# Fitting a minibinder to a nucleotidyltransferase domain

A protein surface that mixes oily side chains with hydroxyls and charges poses an awkward problem: a binder must cover the oily parts without stranding polar groups away from water. Our target, a bacterial polymerase beta nucleotidyltransferase domain-containing protein, offers such a surface to an 87-residue helical minibinder. All structures and binding effects here are computed predictions, not measurements.

Target: MNLNRSEIFEILEKFAISKGLDFVAVYGSFHYGTQTPNSDIDILIDSSRIITYDELDEWANELEKSTGRKIDLITARLMISSLLCGHVWRLKDYTVIHGEPYVVNKEELLS

Starting binder: GPEEVFKAFDKVMKKITKKKKYKKARNLLAEVFDELDRRVLKALPDFDPYDAGSFTEEDRKIAQEANAKFVKRQIKKLEKLIKEEEQ

Predicted complex (target, then binder):
Amino acid sequence: MNLNRSEIFEILEKFAISKGLDFVAVYGSFHYGTQTPNSDIDILIDSSRIITYDELDEWANELEKSTGRKIDLITARLMISSLLCGHVWRLKDYTVIHGEPYVVNKEELLS
Amino acid sequence: GPEEVFKAFDKVMKKITKKKKYKKARNLLAEVFDELDRRVLKALPDFDPYDAGSFTEEDRKIAQEANAKFVKRQIKKLEKLIKEEEQ
Repeated sequence: MNLNRSEIFEILEKFAISKGLDFVAVYGSFHYGTQTPNSDIDILIDSSRIITYDELDEWANELEKSTGRKIDLITARLMISSLLCGHVWRLKDYTVIHGEPYVVNKEELLS
Repeated sequence: GPEEVFKAFDKVMKKITKKKKYKKARNLLAEVFDELDRRVLKALPDFDPYDAGSFTEEDRKIAQEANAKFVKRQIKKLEKLIKEEEQ
């Protein structure tokens, strides 16, 4: 069964709520509406708590089962580390599914 | 130099994340990412992590130089855990 964009977004919203995530967004083809039947779902998540690699693996598998699509699940912290290692991310725009981005308190960091 | 430290870090990250058997190393890596996030924002106060297009080559050099010593120490800890978990 091929789920449409709206049905997938509903699944992602329920996922975000069930896991207590602060922020979930889609980017890539599902943001632009250019997805094909073989497109991965590119998902950005964020939370004030540390998300473990075991959680990421488990959640991607869960979402793959519920959406029928390959899942590319990243966190903001992984994205920053990748940029330092010389990788380039093509995250330019995104569609918010749930919440607001977690923002580290810069005043606390600078004090 | 700092660039070589981050190349080494990239290799260790990829090794750890490919296999679930590196549980302790994967746990430490998640903690390293959390601390590195705070350190990068301190070194680059104008960087917006949700706009990756704002991250320049000069930003990368600044952040790498500011954090190479910290990352080098974490690589040592990660490599020790990898060895222990391979046995």

The binder's first two helices lie against the target's Y53 and its helical stretch from R77 to C85, while a binder loop places Y50 beside target F23, L44 and D46. Each mutant is made from, and compared with, the best binder so far, called the working design. Swapped residues always belong to the binder.

## R60Q and Q64M

In helix 3, R60 hydrogen-bonds to the backbone of target L83, and Q64 to that of L84. Swapping both leaves predicted binding about the same. Q60 takes over the bond to L84 while M64 only grazes that residue, so the original pairing seems dispensable. The starting binder stays.

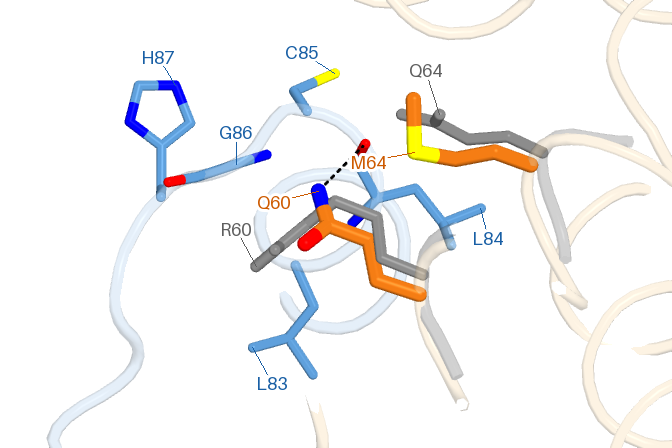
R60Q and Q64M beside target L83 to H87, with old side chains gray, new ones orange and target residues blue. In every panel, a dashed line is a polar contact in that particular model; some don't hold up in repeat predictions, and the text doesn't count them.

## A30W and K42I

These helix 2 positions make only glancing contact, A30 with target I50 and I51, and K42 with target L109. The pair is predicted to diminish binding and is dropped. W30 reaches target I51, T52, Y53 and L78, and I42 meets L110, but binder R26 loses its salt bridge to target D57 and helix 1 loses contacts. The added bulk may disturb the fit.

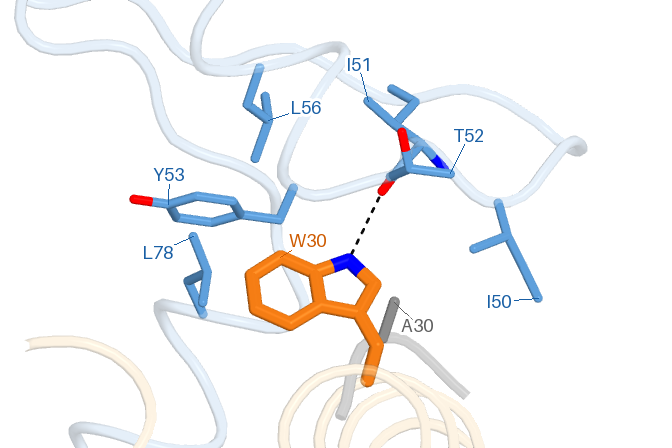
A30W near target I50, I51, Y53 and L78.

## D51N

Loop residue D51 has no steady partner on the target. Removing its charge makes little predicted difference. N51 finds no partner either, and the swap is not kept.

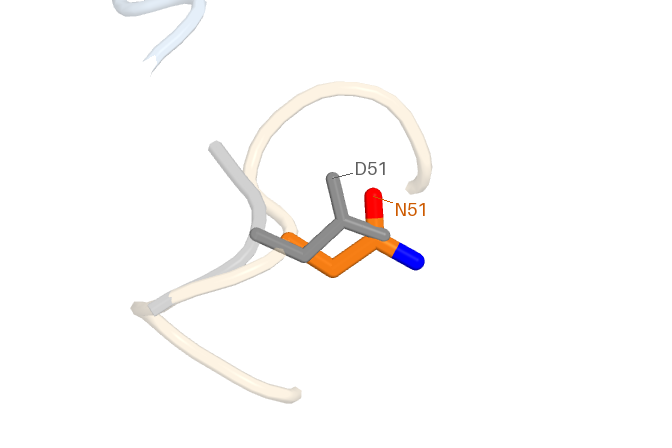
D51N, with no target residue close enough to draw.

## D37Y and E57D

D37 in helix 2 lies against target R77 and I80, while E57 in helix 3 has no stable contact. Together the swaps are predicted to boost binding, and both enter the working design. Y37 keeps those neighbors and adds target V104, whereas binder D57 stays uninvolved. An aromatic ring plausibly suits this oily patch better than a carboxylate, though the paired swap cannot prove it.

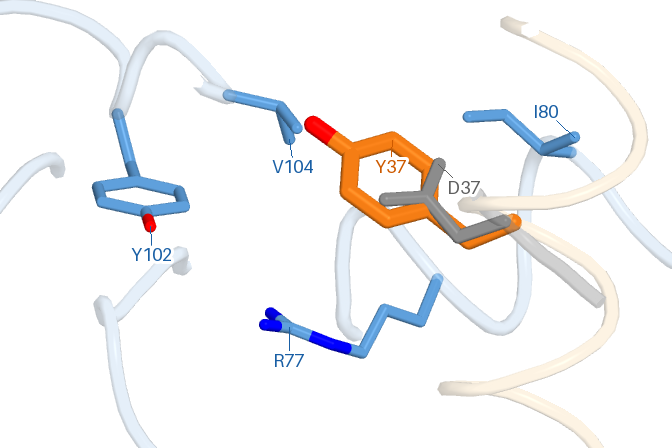
D37Y among target R77, I80, Y102 and V104.

## E31S and P49G

E31 brushes target I50, and the loop's P49 rests on target I80. Predicted binding holds level. S31 remains peripheral and G49 largely lets go of I80, suggesting that the proline's contact matters little. Neither swap is retained.

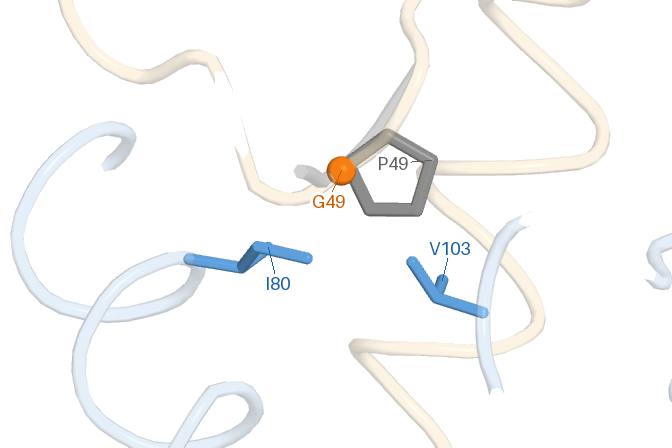
P49G near target I80 and V103.

## R26F and L29W

Both helix 2 residues touch target Y53, and R26 also forms a salt bridge with target D57. This mutant is predicted to diminish binding and is discarded. F26 touches target Y53 and L56 but cannot pair with an acid, and W29 shifts to L78 and S81. Binder T17 and F33 both lose Y53, so the lost charge or the rearranged packing could be responsible.

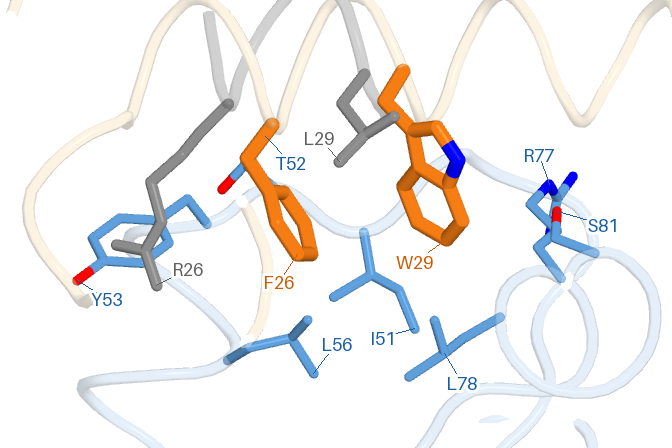
R26F and L29W around target Y53, L56, L78 and S81.

## D51N in a new setting

In the current working design, D51 forms a salt bridge with target K92. Swapping it for asparagine has no clear effect on predicted binding. The bridge disappears, so it probably contributes little, and D51 stays.

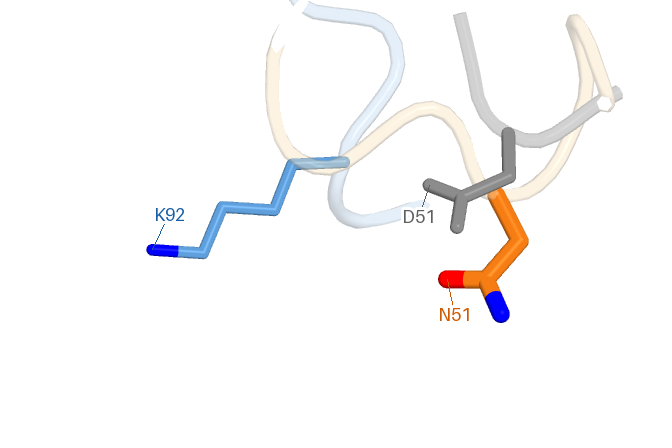
D51N beside target K92.

## Y37D and D51E

This mutant restores aspartate where Y37 spans target R77, I80 and V104, and lengthens the acid paired with target K92. The prediction hardly moves, and the working design stands. D37 retains only R77, and E51 has no steady partner. Losing the ring with no evident cost casts doubt on tyrosine as the sole source of the earlier gain.

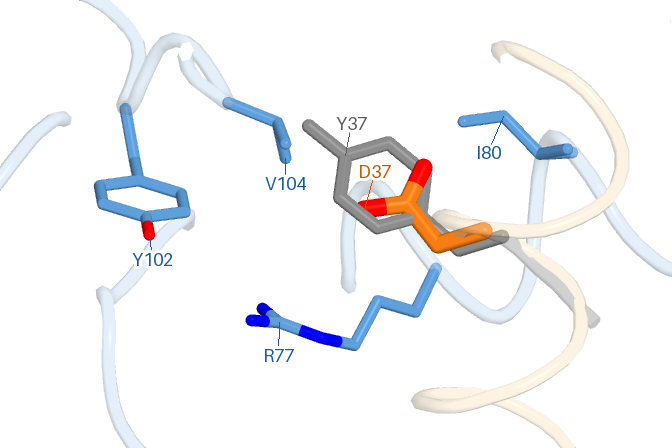
Y37D near target R77, I80, Y102 and V104.

## E31Q

E31 sits at the fringe, just reaching target I50. With an amide in place of the acid, predicted binding is essentially unchanged. Q31 makes the same faint contact, so charge seems unimportant here, and the swap is left behind.

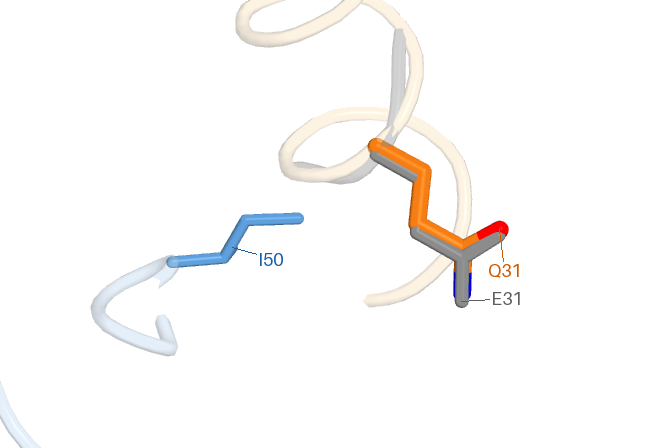
E31Q beside target I50.

## L41F

L41 in helix 2 covers target V104 and L109. Phenylalanine is predicted to bind about equally well. It covers the same residues, suggesting that either hydrophobic shape serves. Leucine remains.

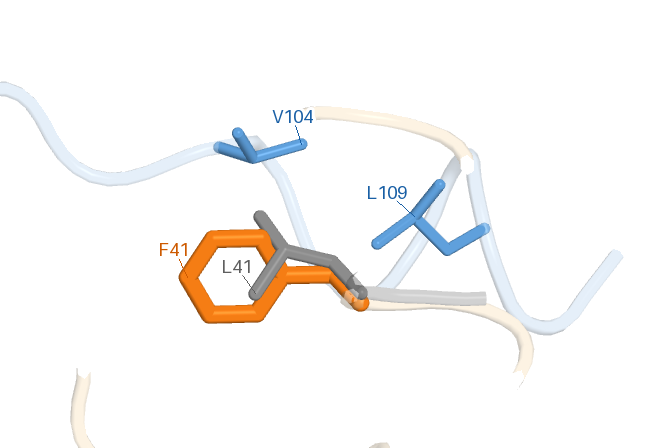
L41F against target V104 and L109.

## M13L and A52R

M13 in helix 1 skims target L78 and C85, while A52 in the loop skims target L83, W89 and L91. The result is a predicted tie, and neither swap is adopted. L13 still scarcely reaches C85. R52 gains a salt bridge to target D93, but water may compete too well for it to help.

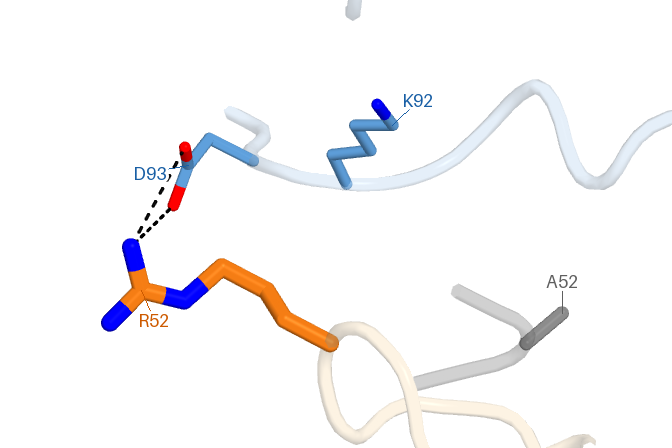
A52R near target K92 and D93, with the old binder laid onto the new pose.

## L29F and L36Y

In helix 2, L29 contacts target Y53, and L36 contacts target S81 and L84. Making both aromatic is predicted to diminish binding sharply, so the leucines stay. The rings keep the same partners, and the contacts do not explain so large a drop. Crowding at either position is one possibility.

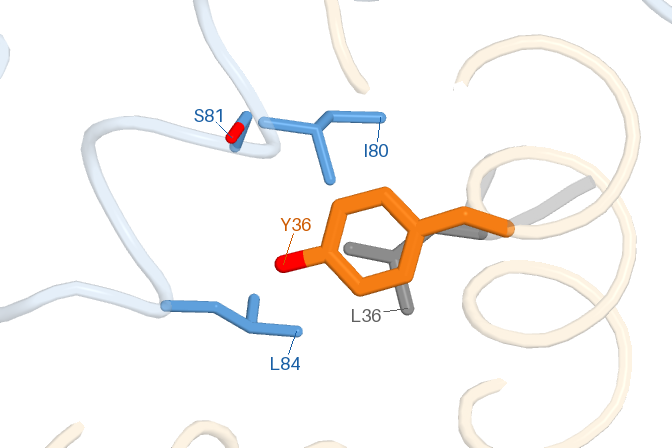
L36Y beside target I80, S81 and L84.

## D10E and G53A

D10 in helix 1 touches target C85 and hydrogen-bonds to H87, while loop residue G53 lightly meets target W89. Predicted binding stays much as it was. E10 preserves the aspartate's interactions, and A53 reaches target R90 and K92 without apparent benefit. Both are set aside.

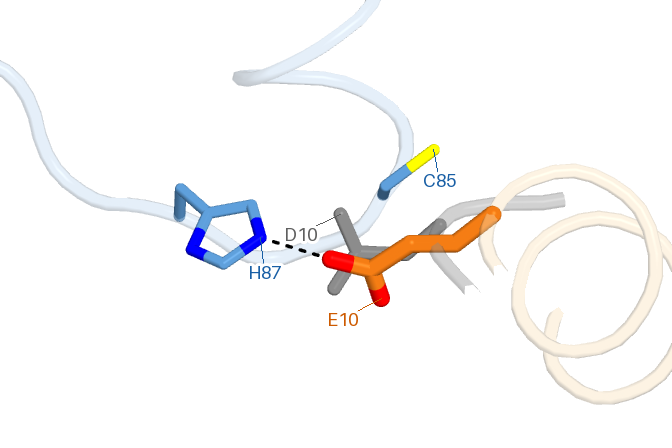
D10E next to target C85 and H87.

## M13W

M13 makes only slight contact with target L78 and C85. Tryptophan here is predicted to boost binding and joins the working design. W13 nestles against target Y53, L78, S81, S82 and C85, and hydrogen-bonds to Y53. This lone swap earns the credit, probably because the broad indole fills space that methionine and leucine leave open while offering an NH to a polar neighbor.

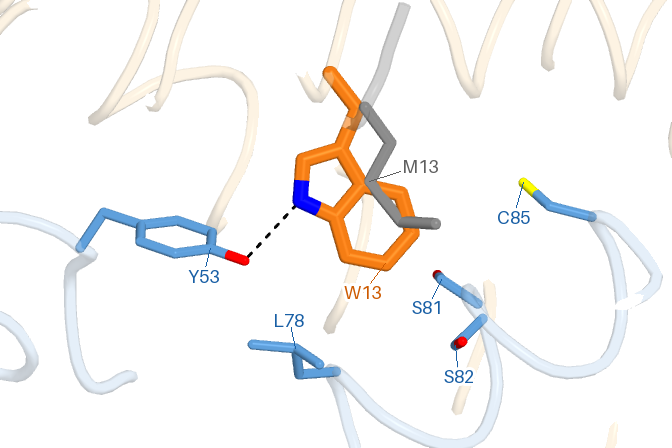
M13W among target Y53, L78, S81, S82 and C85.

## K23R and L29N

K23 in helix 2 forms a salt bridge with target D54, and L29 leans on target Y53. The mutant is predicted to diminish binding and goes no further. R23 all but loses D54, and N29 trades nonpolar contact for a hydrogen bond to Y53. Every replacement of L29 has now fared poorly, hinting that leucine's size and oiliness both fit, although each came with a second swap.

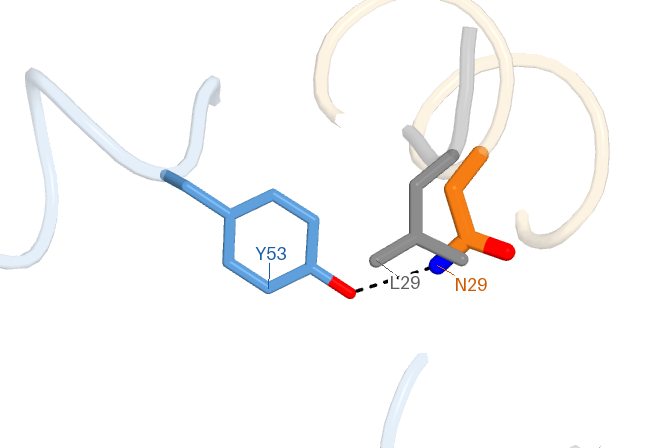
L29N beside target Y53.

## F33H and F55M

F33 in helix 2 sits among target Y53, R77, L78 and S81, and the loop's F55 touches target L83. These swaps are predicted to boost binding, and both are carried forward. H33 stays against target Y53, L78 and S81 while adding hydrogen bonds to Y53 and S81, and M55 extends to target L84. Histidine may help by satisfying hydroxyls that phenylalanine could only cover, but the two effects are not separated.

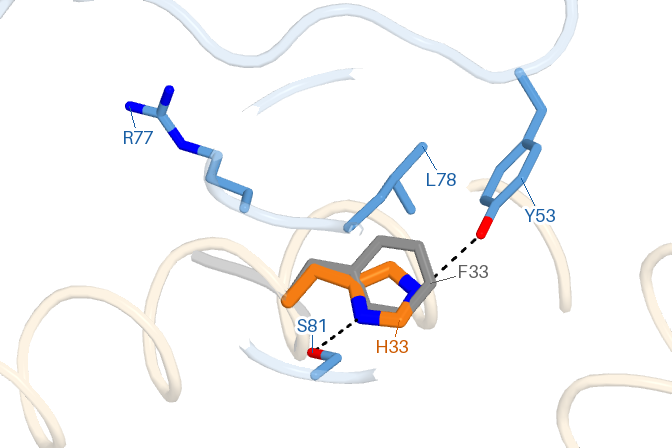
F33H among target Y53, R77, L78 and S81.

## V5T and D10K

In helix 1, V5 has no steady target contact, while D10 hydrogen-bonds to target H87. Little changes in predicted binding. T5 remains uninvolved and K10 keeps only target C85, so the bond to H87 looks optional. The working design is unchanged.

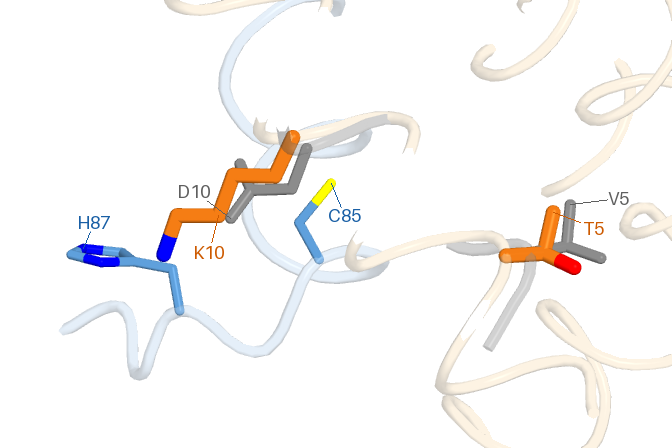
D10K and V5T, with target C85 and H87.

## K42V and M55F

K42 now touches target L110, and M55 spans target L83 and L84. This pair comes out about even in the prediction and is not kept. V42 adds target L109, while F55 gives up L84. That points toward H33 as the source of the earlier boost, unless valine is masking a loss.

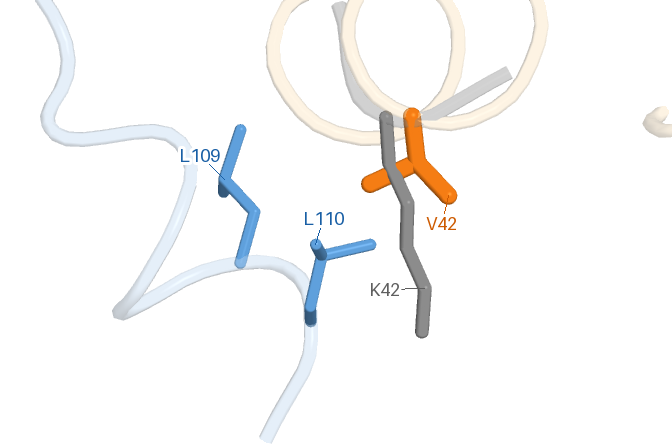
K42V against target L109 and L110.

## E31F and R60T

E31 grazes target I50, and R60 hydrogen-bonds to the backbone of target L83. Predicted binding neither rises nor falls appreciably, so both residues stay. F31 makes no more contact than glutamate did, and T60 loses the bond, again suggesting that these positions are peripheral.

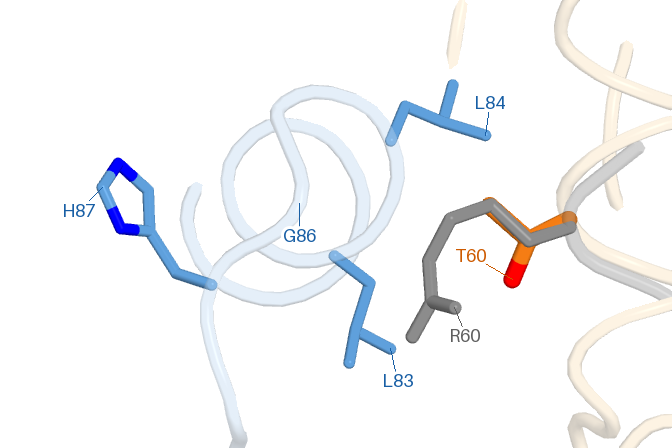
R60T near target L83, L84, G86 and H87.

## The resulting design

The best design carries M13W, F33H, D37Y, F55M and E57D. Its modelled interface is confident, and it is predicted to bind far better than the starting binder.

Final binder: GPEEVFKAFDKVWKKITKKKKYKKARNLLAEVHDELYRRVLKALPDFDPYDAGSMTDEDRKIAQEANAKFVKRQIKKLEKLIKEEEQ

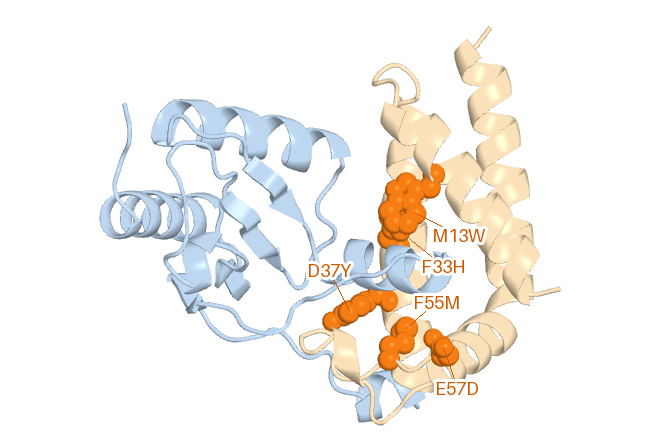
The whole final complex, with the target pale blue, the binder pale orange and side chains that differ from the start as orange spheres.

## What this target wants

The predictions favor rings that can also hydrogen-bond in the patch around target Y53, L78 and S81. Tryptophan at binder position 13 has the clearest support, with histidine at 33 a likely partner.

Along helix 2, they favor keeping leucines at 29 and 36 and an arginine at 26 facing target D57. Binder V40 covers target I80 and L84, and position 41 accepts leucine or phenylalanine against target V104. Tyrosine fits at 37, though its own benefit is uncertain. Binder Y50 combines nonpolar contacts with hydrogen bonds to target D46 and the Y102 backbone, but was never varied.

Binder positions 10, 31, 51 and 60 tolerate the changes tried, and the salt bridges seen with target K92 and D93 bring no evident predicted gain. The main things to avoid are extra aromatic bulk at binder positions 26, 29, 30 and 36, and a polar residue at 29, bearing in mind that each of those warnings comes from paired swaps.